Q: The target is an acetyltransferase family protein from Eubacteriales, and its sequence, which may be one domain of it, is MIKFCNSKDLDVDKVKDFYCNYATWKVPSKYEDWAKIIKKSSSIITCWDNNSLIGIARSLSDEVRWATIIDVLVHPKYRGKGIGSNIIESLLEQPEMYVRTIYLATPDKEDFYNKLGFKTANGHCSYMIKVKNDIEDNYILPVN
The starting binder, a 63-residue minibinder, is MIEIDKSKLYDIPDGENYIRAKYLDDGTYFVMKIEIDKNNPKKIIYLGLGKKITEEEFKKLLE

Structure prediction before any mutation:
């Protein structure tokens, strides 16, 4: 049975292993990093097939003006089944997400997020990144 | 007639559980079956996938 949960009382190893096995971006691999990520997240929604973690997303929010949704991941075998949209809708309803503006970055999922009420910035601003290479070099890029 | 607050997150009794419903910008309602933890009411388990229903369908849930 597929279930979603809003609790941050999570098995850190399960979260770490899920990202380390299935993320398509570089992620930290250490337990203590994932324990800190979970603690510092404002809200987390998890999706479970019985005891197996199959989906997750998290947010960072100041609970007033701005929040961001990050690290959205659905198990490859479970994609295309509405799990991603259900995670985002559940995350958006969490009290911590009551802010003026919620933003995210997506390399190629604009249509998915448009259907969930997001719109692209009209090109009036740019995201700027600065990468700490010594930190990123210690991350892994999962192969699955 | 049932008065609907479109800014409200409704938890409608459904047996021992609830149906959680919220209004969407497209005029529909997103509904999910939920279980609320008796010892920690901030903890919510969503039972299965949510779905969109019409406002007419939502009003029938409030009866």
């Amino acid at each position: 049975m597929i279930k979603f949960c809003n609790s941050k009382d999570l098995d850190v190893d399960k979260v770490k292993d899920f990202y380390c096995n299935y993320a398509t971006w570089k992620v930290p691999s250490k337990y203590e990093d994932w324990a800190k990520i979970i603690k510092k997240s404002s809200s987390i929604i998890t999706c479970w097939d019985n005891n197996s973690l199959i989906g997750i997303a998290r947010s960072l929010s100041d609970e007033v003006r701005w929040a961001t949704i990050i690290d959205v991941l659905v198990h490859p075998k479970y994609r295309g089944k509405g799990i991603g949209s259900n995670i985002i809708e559940s995350l958006l309803e969490q009290p911590e997400m009551y802010v003026r503006t919620i933003y995210l970055a997506t390399p190629d999922k604009e249509d998915f997020y448009n259907k969930l009420g997001f719109k692209t910035a009209n090109g009036h601003c740019s995201y700027m990144i600065k990468v700490k290479n010594d930190i990123e070099d210690n991350y892994i890029l999962p192969v699955n | 007639m049932i008065e609907i607050d479109k800014s409200k997150l409704y938890d409608i009794p459904d047996g021992e559980n609830y149906i959680r419903a919220k209004y969407l910008d497209d005029g529909t309602y997103f509904v999910m079956k939920i279980e609320i933890d008796k010892n920690n009411p901030k903890k919510i388990i969503y039972l299965g996938l949510g779905k969109k229903i019409t406002e007419e369908e939502f009003k029938k849930l409030l009866e």
Every structure and binding effect discussed here is computed, not measured, and could be wrong.

Q: The first candidate carries two mutations, R20K and G50E. In the starting design, the binder's R20, on strand 2, forms a salt bridge with the target's E93, and G50, in a loop, makes a backbone hydrogen bond to the target's N86. Claim: the R20K, G50E variant and the working design bind the target about equally. True or false?

A: False; the variant is predicted to bind far worse, so the starting design remains the working design. The model finds no dependable placement for the variant, leaving no new contacts to read. K20 keeps the positive charge, while E50 puts a bulky side chain where glycine has none, which may be the harder change to absorb. With both made together, neither can be singled out.

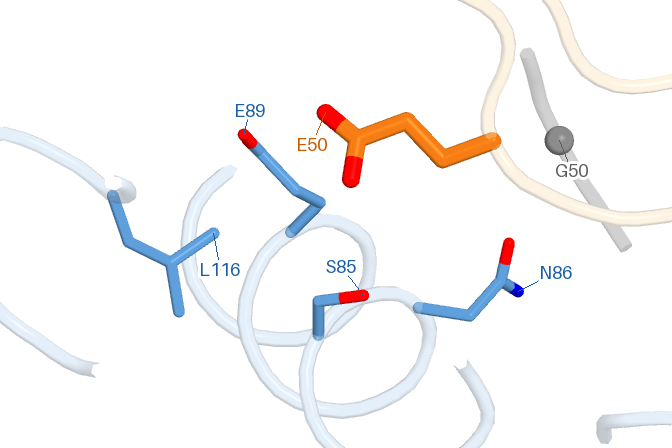
G50E laid onto the earlier design's pose, with the old residue gray, the new one orange and the target's S85, N86, E89 and L116 blue. Throughout, dashed lines are the polar contacts of just the one model drawn; only those that persist from model to model count as bonds in the text.

Q: Next is K22R, also on strand 2. The binder's K22 forms a salt bridge with the target's E89 and rests against E93. Is complex formation with the target favoured or disfavoured by K22R?

A: Favoured, according to the prediction, and R22 joins the working design. R22 is modelled in salt bridges with both E89 and E93, while the neighbouring R20 now also packs against E93. Both side chains are positive, but arginine's larger charged group probably serves two acidic residues more easily than lysine's single amine.

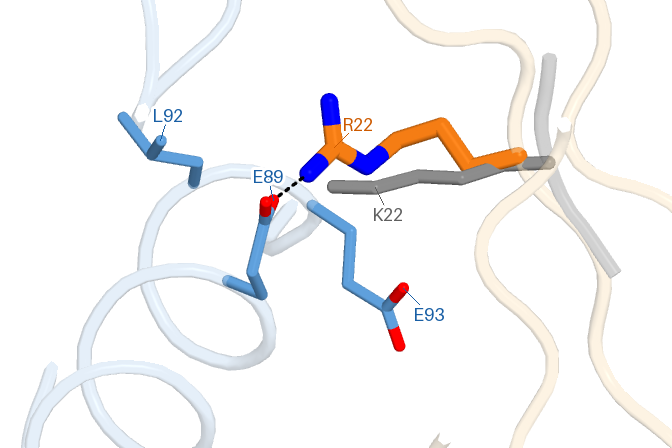
K22R beside the target's E89, L92 and E93.

Q: The third candidate is L49D. The binder's L49 sits in a loop and packs against the target's F4, I83 and N86. Could you give me your best estimate of whether L49D strengthens, weakens or preserves binding to the target?

A: It weakens predicted binding, by a large margin, so L49 stays. No trustworthy pose emerges for the variant. The likely reason is polarity: leucine suits a patch containing F4 and I83, whereas aspartate would bring a negative charge there with no positive partner among the residues L49 touched.

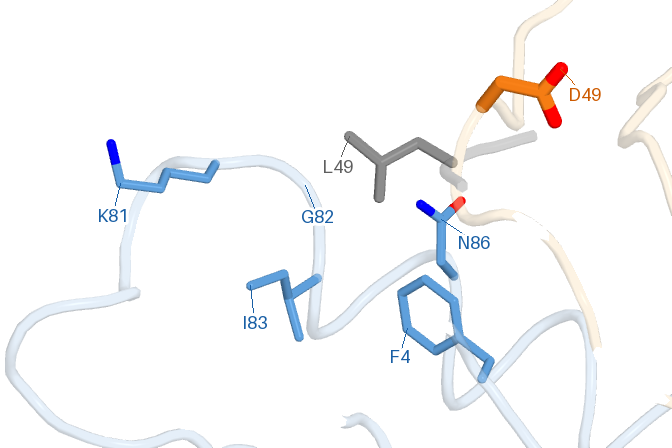
L49D beside the target's F4, K81, G82, I83 and N86.

Q: Now M32F, on strand 3. The binder's M32 packs against the target's S90 alone. Claim: the M32F variant and the working design bind the target about equally. True or false?

A: False; the variant is predicted to bind better, and F32 is carried forward alongside R22. F32 packs against N86, E89 and S90, all on one target helix. L49 loses its contact with I83, but the broad aromatic ring probably covers more of the helix than methionine did, which fits the gain.

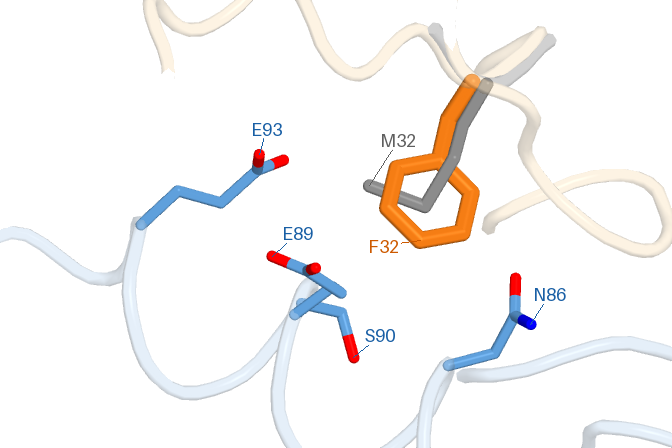
M32F beside the target's N86, E89, S90 and E93.

Q: The next candidate has N40D, in a loop. The binder's N40 has no lasting contact with the target. Is complex formation favoured or disfavoured by N40D?

A: Neither; predicted formation is essentially unaffected, and the working design keeps N40. D40 has no lasting contact either. Elsewhere, I45 gains packing on the target's C5, while K43 loses S7, L47 loses K3 and Y46 loses its hydrogen bond to E93. Those shifts don't explain the even result, though a position away from the target may simply tolerate the added charge.

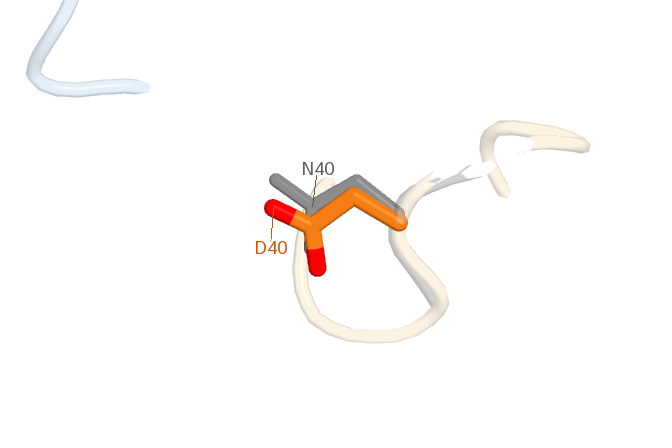
N40D on the binder, with no target residue close enough to be drawn.

Q: Back to the loop at position 49, this time with L49F. In the working design, the binder's L49 packs against the target's F4 and N86. What is your best estimate: does L49F strengthen, weaken or preserve binding?

A: It preserves binding, by this predicted estimate, so the working design keeps L49. F49 reaches further, packing against I2, F4, G82, I83 and N86. Phenylalanine is nonpolar like leucine, which may be why the site accepts it, but the contacts don't show why the wider coverage brings no predicted gain.

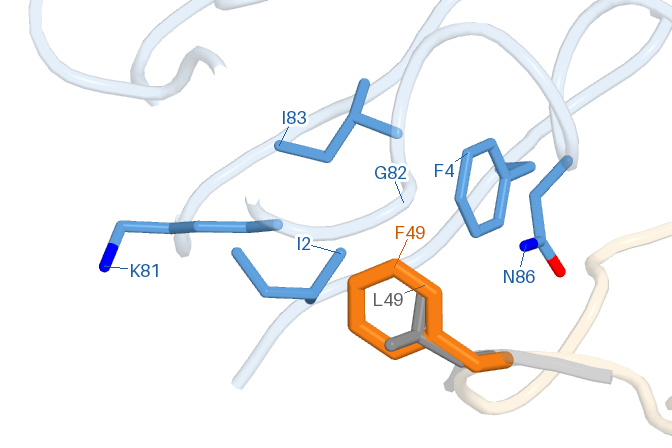
L49F beside the target's I2, F4, K81, G82, I83 and N86.

Q: The following candidate combines L49F with L24R. The binder's L24, on strand 2, only grazes the target's E89, and L49 packs against F4 and N86 as before. Claim: the L24R, L49F variant and the working design bind the target about equally. True or false?

A: False; the variant is predicted to bind worse, and neither mutation is kept. Yet R24 gains a salt bridge with E89, and F49 shows the same broad packing as it does alone. K43 picks up C5, while L47 loses K3. These contacts don't account for the decline. L49F alone was predicted to be neutral, but that doesn't establish L24R as the cause, since the two may interact.

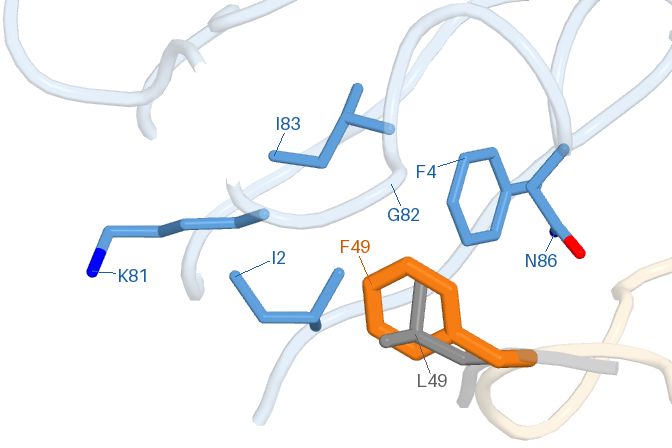
L49F in the candidate that also carries L24R, beside the target's I2, F4, K81, G82, I83 and N86.

Q: Two neighbours on strand 4 change next: I45T and Y46R. The binder's I45 packs against the target's K3. Y46 pairs with F4 through the backbone, packs against F4, S90 and E93, and hydrogen-bonds to E93 and Q94. Is complex formation favoured or disfavoured by I45T with Y46R?

A: Strongly disfavoured, in the prediction, so I45 and Y46 stay. T45 still packs against K3 and adds C5. R46 keeps the backbone pairing and F4, and hydrogen-bonds to N86, but loses S90, E93 and Q94. R20 and F30 also lose packing on the helix, and R22 exchanges a hydrogen bond to E89's backbone for packing on E89. Losing tyrosine's mix of aromatic packing and hydrogen bonding is a plausible cause, though the pair isn't separated.

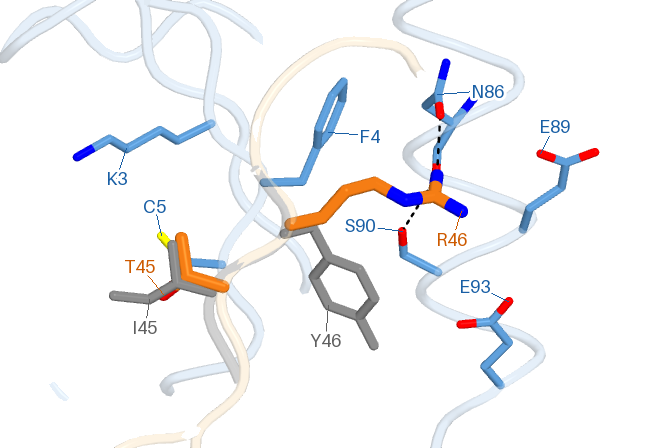
I45T and Y46R beside the target's K3, F4, C5, N86, E89, S90 and E93.

Q: One residue earlier on strand 4 is I44Y. The binder's I44 packs against the target's N6 and hydrogen-bonds with it through its backbone. Does I44Y strengthen, weaken or preserve binding, by your best estimate?

A: It weakens predicted binding, by a wide margin, and I44 is retained. The variant has no reliable modelled pose, so its contacts can't be compared. Tyrosine is much bulkier than isoleucine, and that size may be hard to fit where the strand runs along N6.

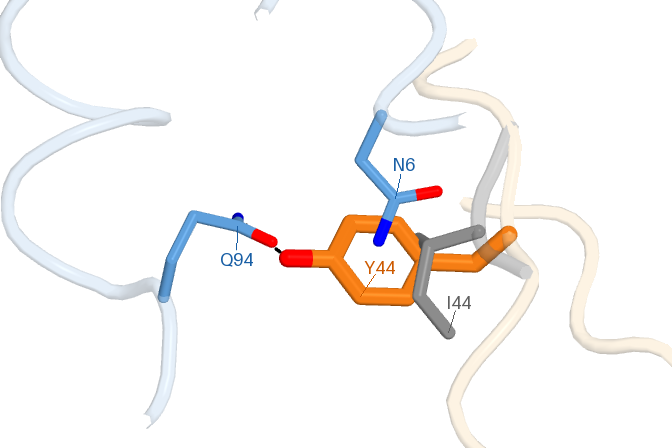
I44Y beside the target's N6 and Q94.

Q: R22E revisits strand 2. The binder's R22 forms salt bridges with the target's E89 and E93, packs against E93, and hydrogen-bonds to the backbone of E89. Claim: the R22E variant and the working design bind the target about equally. True or false?

A: False; the variant is predicted to bind far worse, and R22 remains. E22 sits close to E93, putting two negative charges together where there had been attraction. K43 gains packing on C5 and L47 on M1, but charge repulsion, along with the lost salt bridges, probably outweighs both.

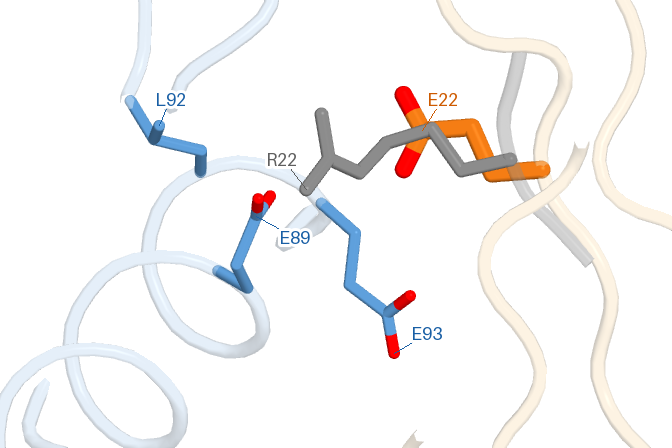
R22E beside the target's E89, L92 and E93.

Q: L24A tests the nearby strand 2 position by itself. The binder's L24 makes only marginal contact with the target's E89. Is complex formation favoured or disfavoured by L24A?

A: Disfavoured, and by a large predicted margin, so L24 stays. A24 has no steady contact with the target, and K43 gains packing on C5. Losing so slight a contact hardly explains so large a drop, and the interface offers no better answer.

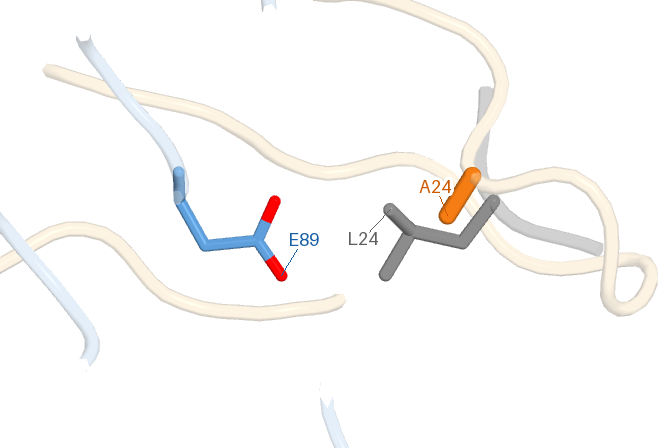
L24A beside the target's E89.

Q: Another candidate pairs L24R with I45T. The binder's L24 grazes the target's E89, and I45, on strand 4, packs against K3. Would you estimate that the pair strengthens, weakens or preserves binding?

A: It preserves binding, by this predicted estimate, and the working design is unchanged. R24 forms a salt bridge with E89 and hydrogen-bonds to the backbone of K115, while T45 packs against K3 and C5. The contacts look richer without a predicted gain. One mutation may offset the other, but this pair can't show that.

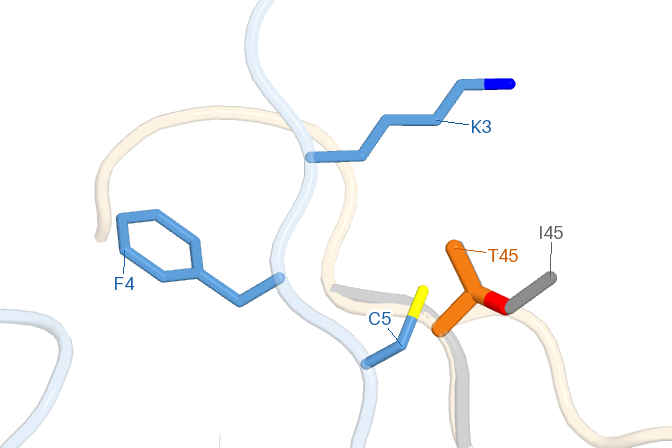
I45T beside the target's K3, F4 and C5.

Q: Next come Y46H and G50R together. The binder's Y46 pairs with the target's F4, packs against F4, S90 and E93, and hydrogen-bonds to E93 and Q94. G50 makes a backbone hydrogen bond to N86. Claim: the Y46H, G50R variant and the working design bind the target about equally. True or false?

A: False; predicted binding is far worse, and both original residues stay. No pose is dependable enough to reveal new contacts. Histidine is smaller than tyrosine and may not replace its reach, while R50 again adds bulk in place of glycine. Either change could be responsible, or both.

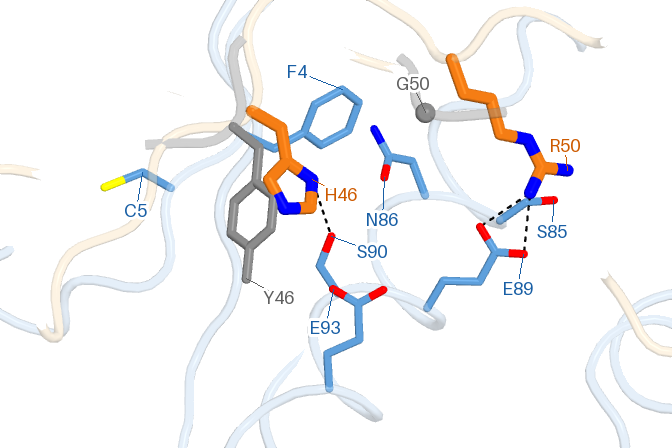
Y46H and G50R beside the target's F4, C5, S85, N86, E89, S90 and E93.

Q: F30R and I44H are introduced together. The binder's F30, on strand 3, packs against the target's E89, and I44 packs against N6 while hydrogen-bonding with it through the backbone. Is complex formation favoured or disfavoured by this pair?

A: Strongly disfavoured, by prediction, so F30 and I44 stay. R30 gains a salt bridge with E89, and H44 keeps I44's contacts with N6. Around them, F32 loses its packing on E89, R20 loses E93, and R22 loses its hydrogen bond to E89's backbone. K43 gains C5, R22 packs on E89, and L49 gains a backbone hydrogen bond to N86. The new charge pair may not repay the disturbed packing, but the two mutations remain unseparated.

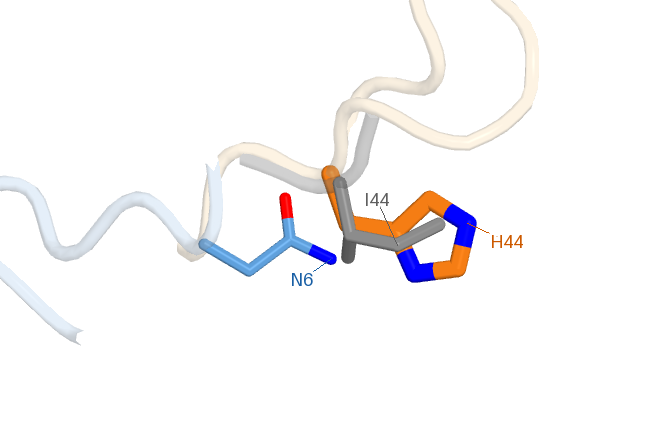
I44H beside the target's N6.

Q: F32I returns to strand 3. The binder's F32 packs against the target's N86, E89 and S90. What is your best estimate of its effect: stronger, weaker or preserved binding?

A: Weaker, by a large predicted margin, so F32 remains. I32 has no steady contact with the target. R22 also loses its hydrogen bond to E89's backbone, and G50 its backbone hydrogen bond to N86. Isoleucine is smaller and has no aromatic ring, so it probably can't cover the helix surface that phenylalanine does.

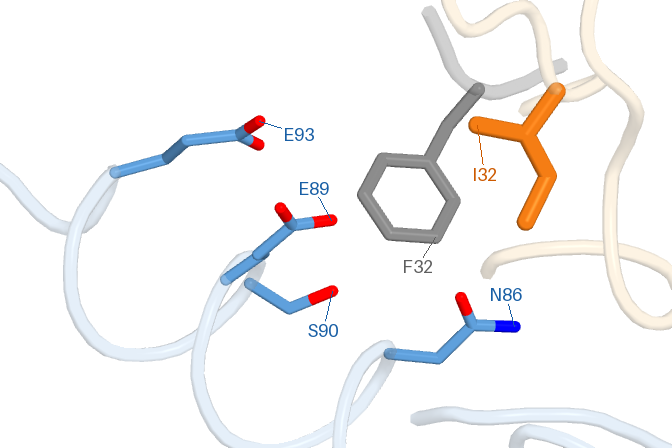
F32I beside the target's N86, E89, S90 and E93.

Q: L24R appears again, now with F58L. The binder's L24 grazes the target's E89, while F58, on the binder's helix, has no steady target contact. Claim: the L24R, F58L variant and the working design bind the target about equally. True or false?

A: False; the variant is predicted to bind better, and both mutations enter the working design. R24 forms a salt bridge with E89 and hydrogen-bonds to the backbone of K115. L58 still has no steady target contact. R22 gains packing on L92 but gives up its salt bridge with E93, and F30 gains N86. The added charge pairing may help, but F58L was never tested alone, so the credit stays shared.

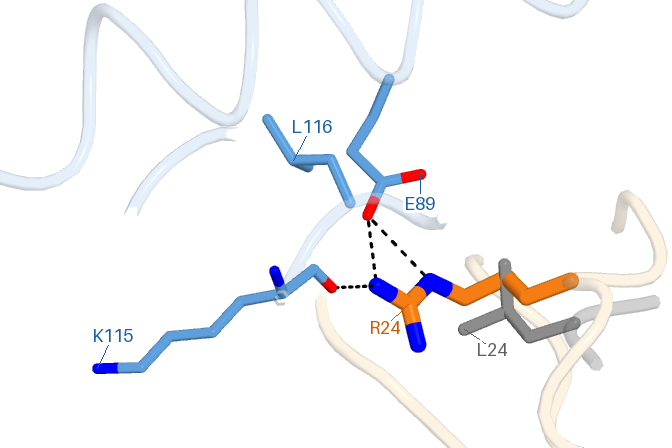
L24R beside the target's E89, K115 and L116.

Q: Which design is the overall best, and what is its sequence?

A: It is this last working design, which combines K22R, M32F, L24R and F58L and is predicted to bind far better than the start: MIEIDKSKLYDIPDGENYIRARYRDDGTYFVFKIEIDKNNPKKIIYLGLGKKITEEELKKLLE

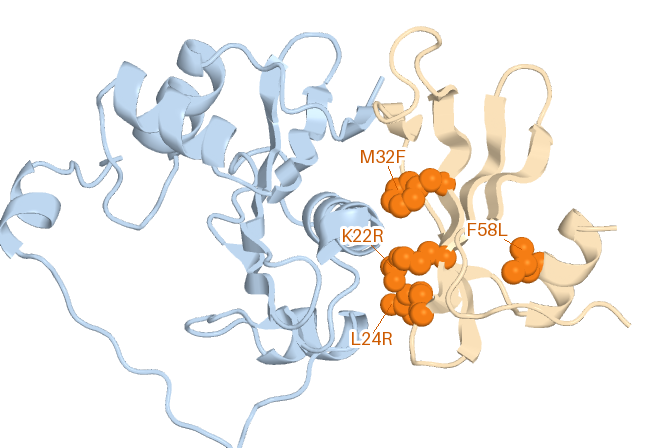
The whole final complex, with the target pale blue, the binder pale orange, and the side chains that differ from the start shown as orange spheres.

Q: What does this target want from a binder?

A: The predictions favor positive charge on strand 2, facing the target's acidic E89 and E93. Arginine does better than lysine at position 22, and glutamate there is strongly disfavoured. R20 pairs with E93, though its swap to lysine was tested only alongside G50E. At 24, arginine can reach E89, but its predicted effect varies with its companions, and alanine fares badly.

On strand 3, position 32 favors a phenylalanine that covers N86, E89 and S90; methionine is weaker and isoleucine much worse. F30 adds to that packing, and its replacement by arginine failed only in company with I44H.

Strand 4 runs along the target's I2, F4 and N6. The predictions favor keeping I44, since tyrosine is poorly accepted and histidine failed alongside F30R. They also favor Y46, which packs and hydrogen-bonds at once, although both its replacements came with other mutations. Position 45 seems more permissive: threonine was neutral when paired with L24R.

In the loop that follows, position 49 wants a nonpolar side chain, leucine or phenylalanine, and not aspartate. Glycine looks safest at 50, where both larger, charged replacements failed, each in a pair. Above all, avoid negative charge facing E89 and E93, and don't assume that more contacts mean stronger binding: several candidates gained contacts with no predicted benefit.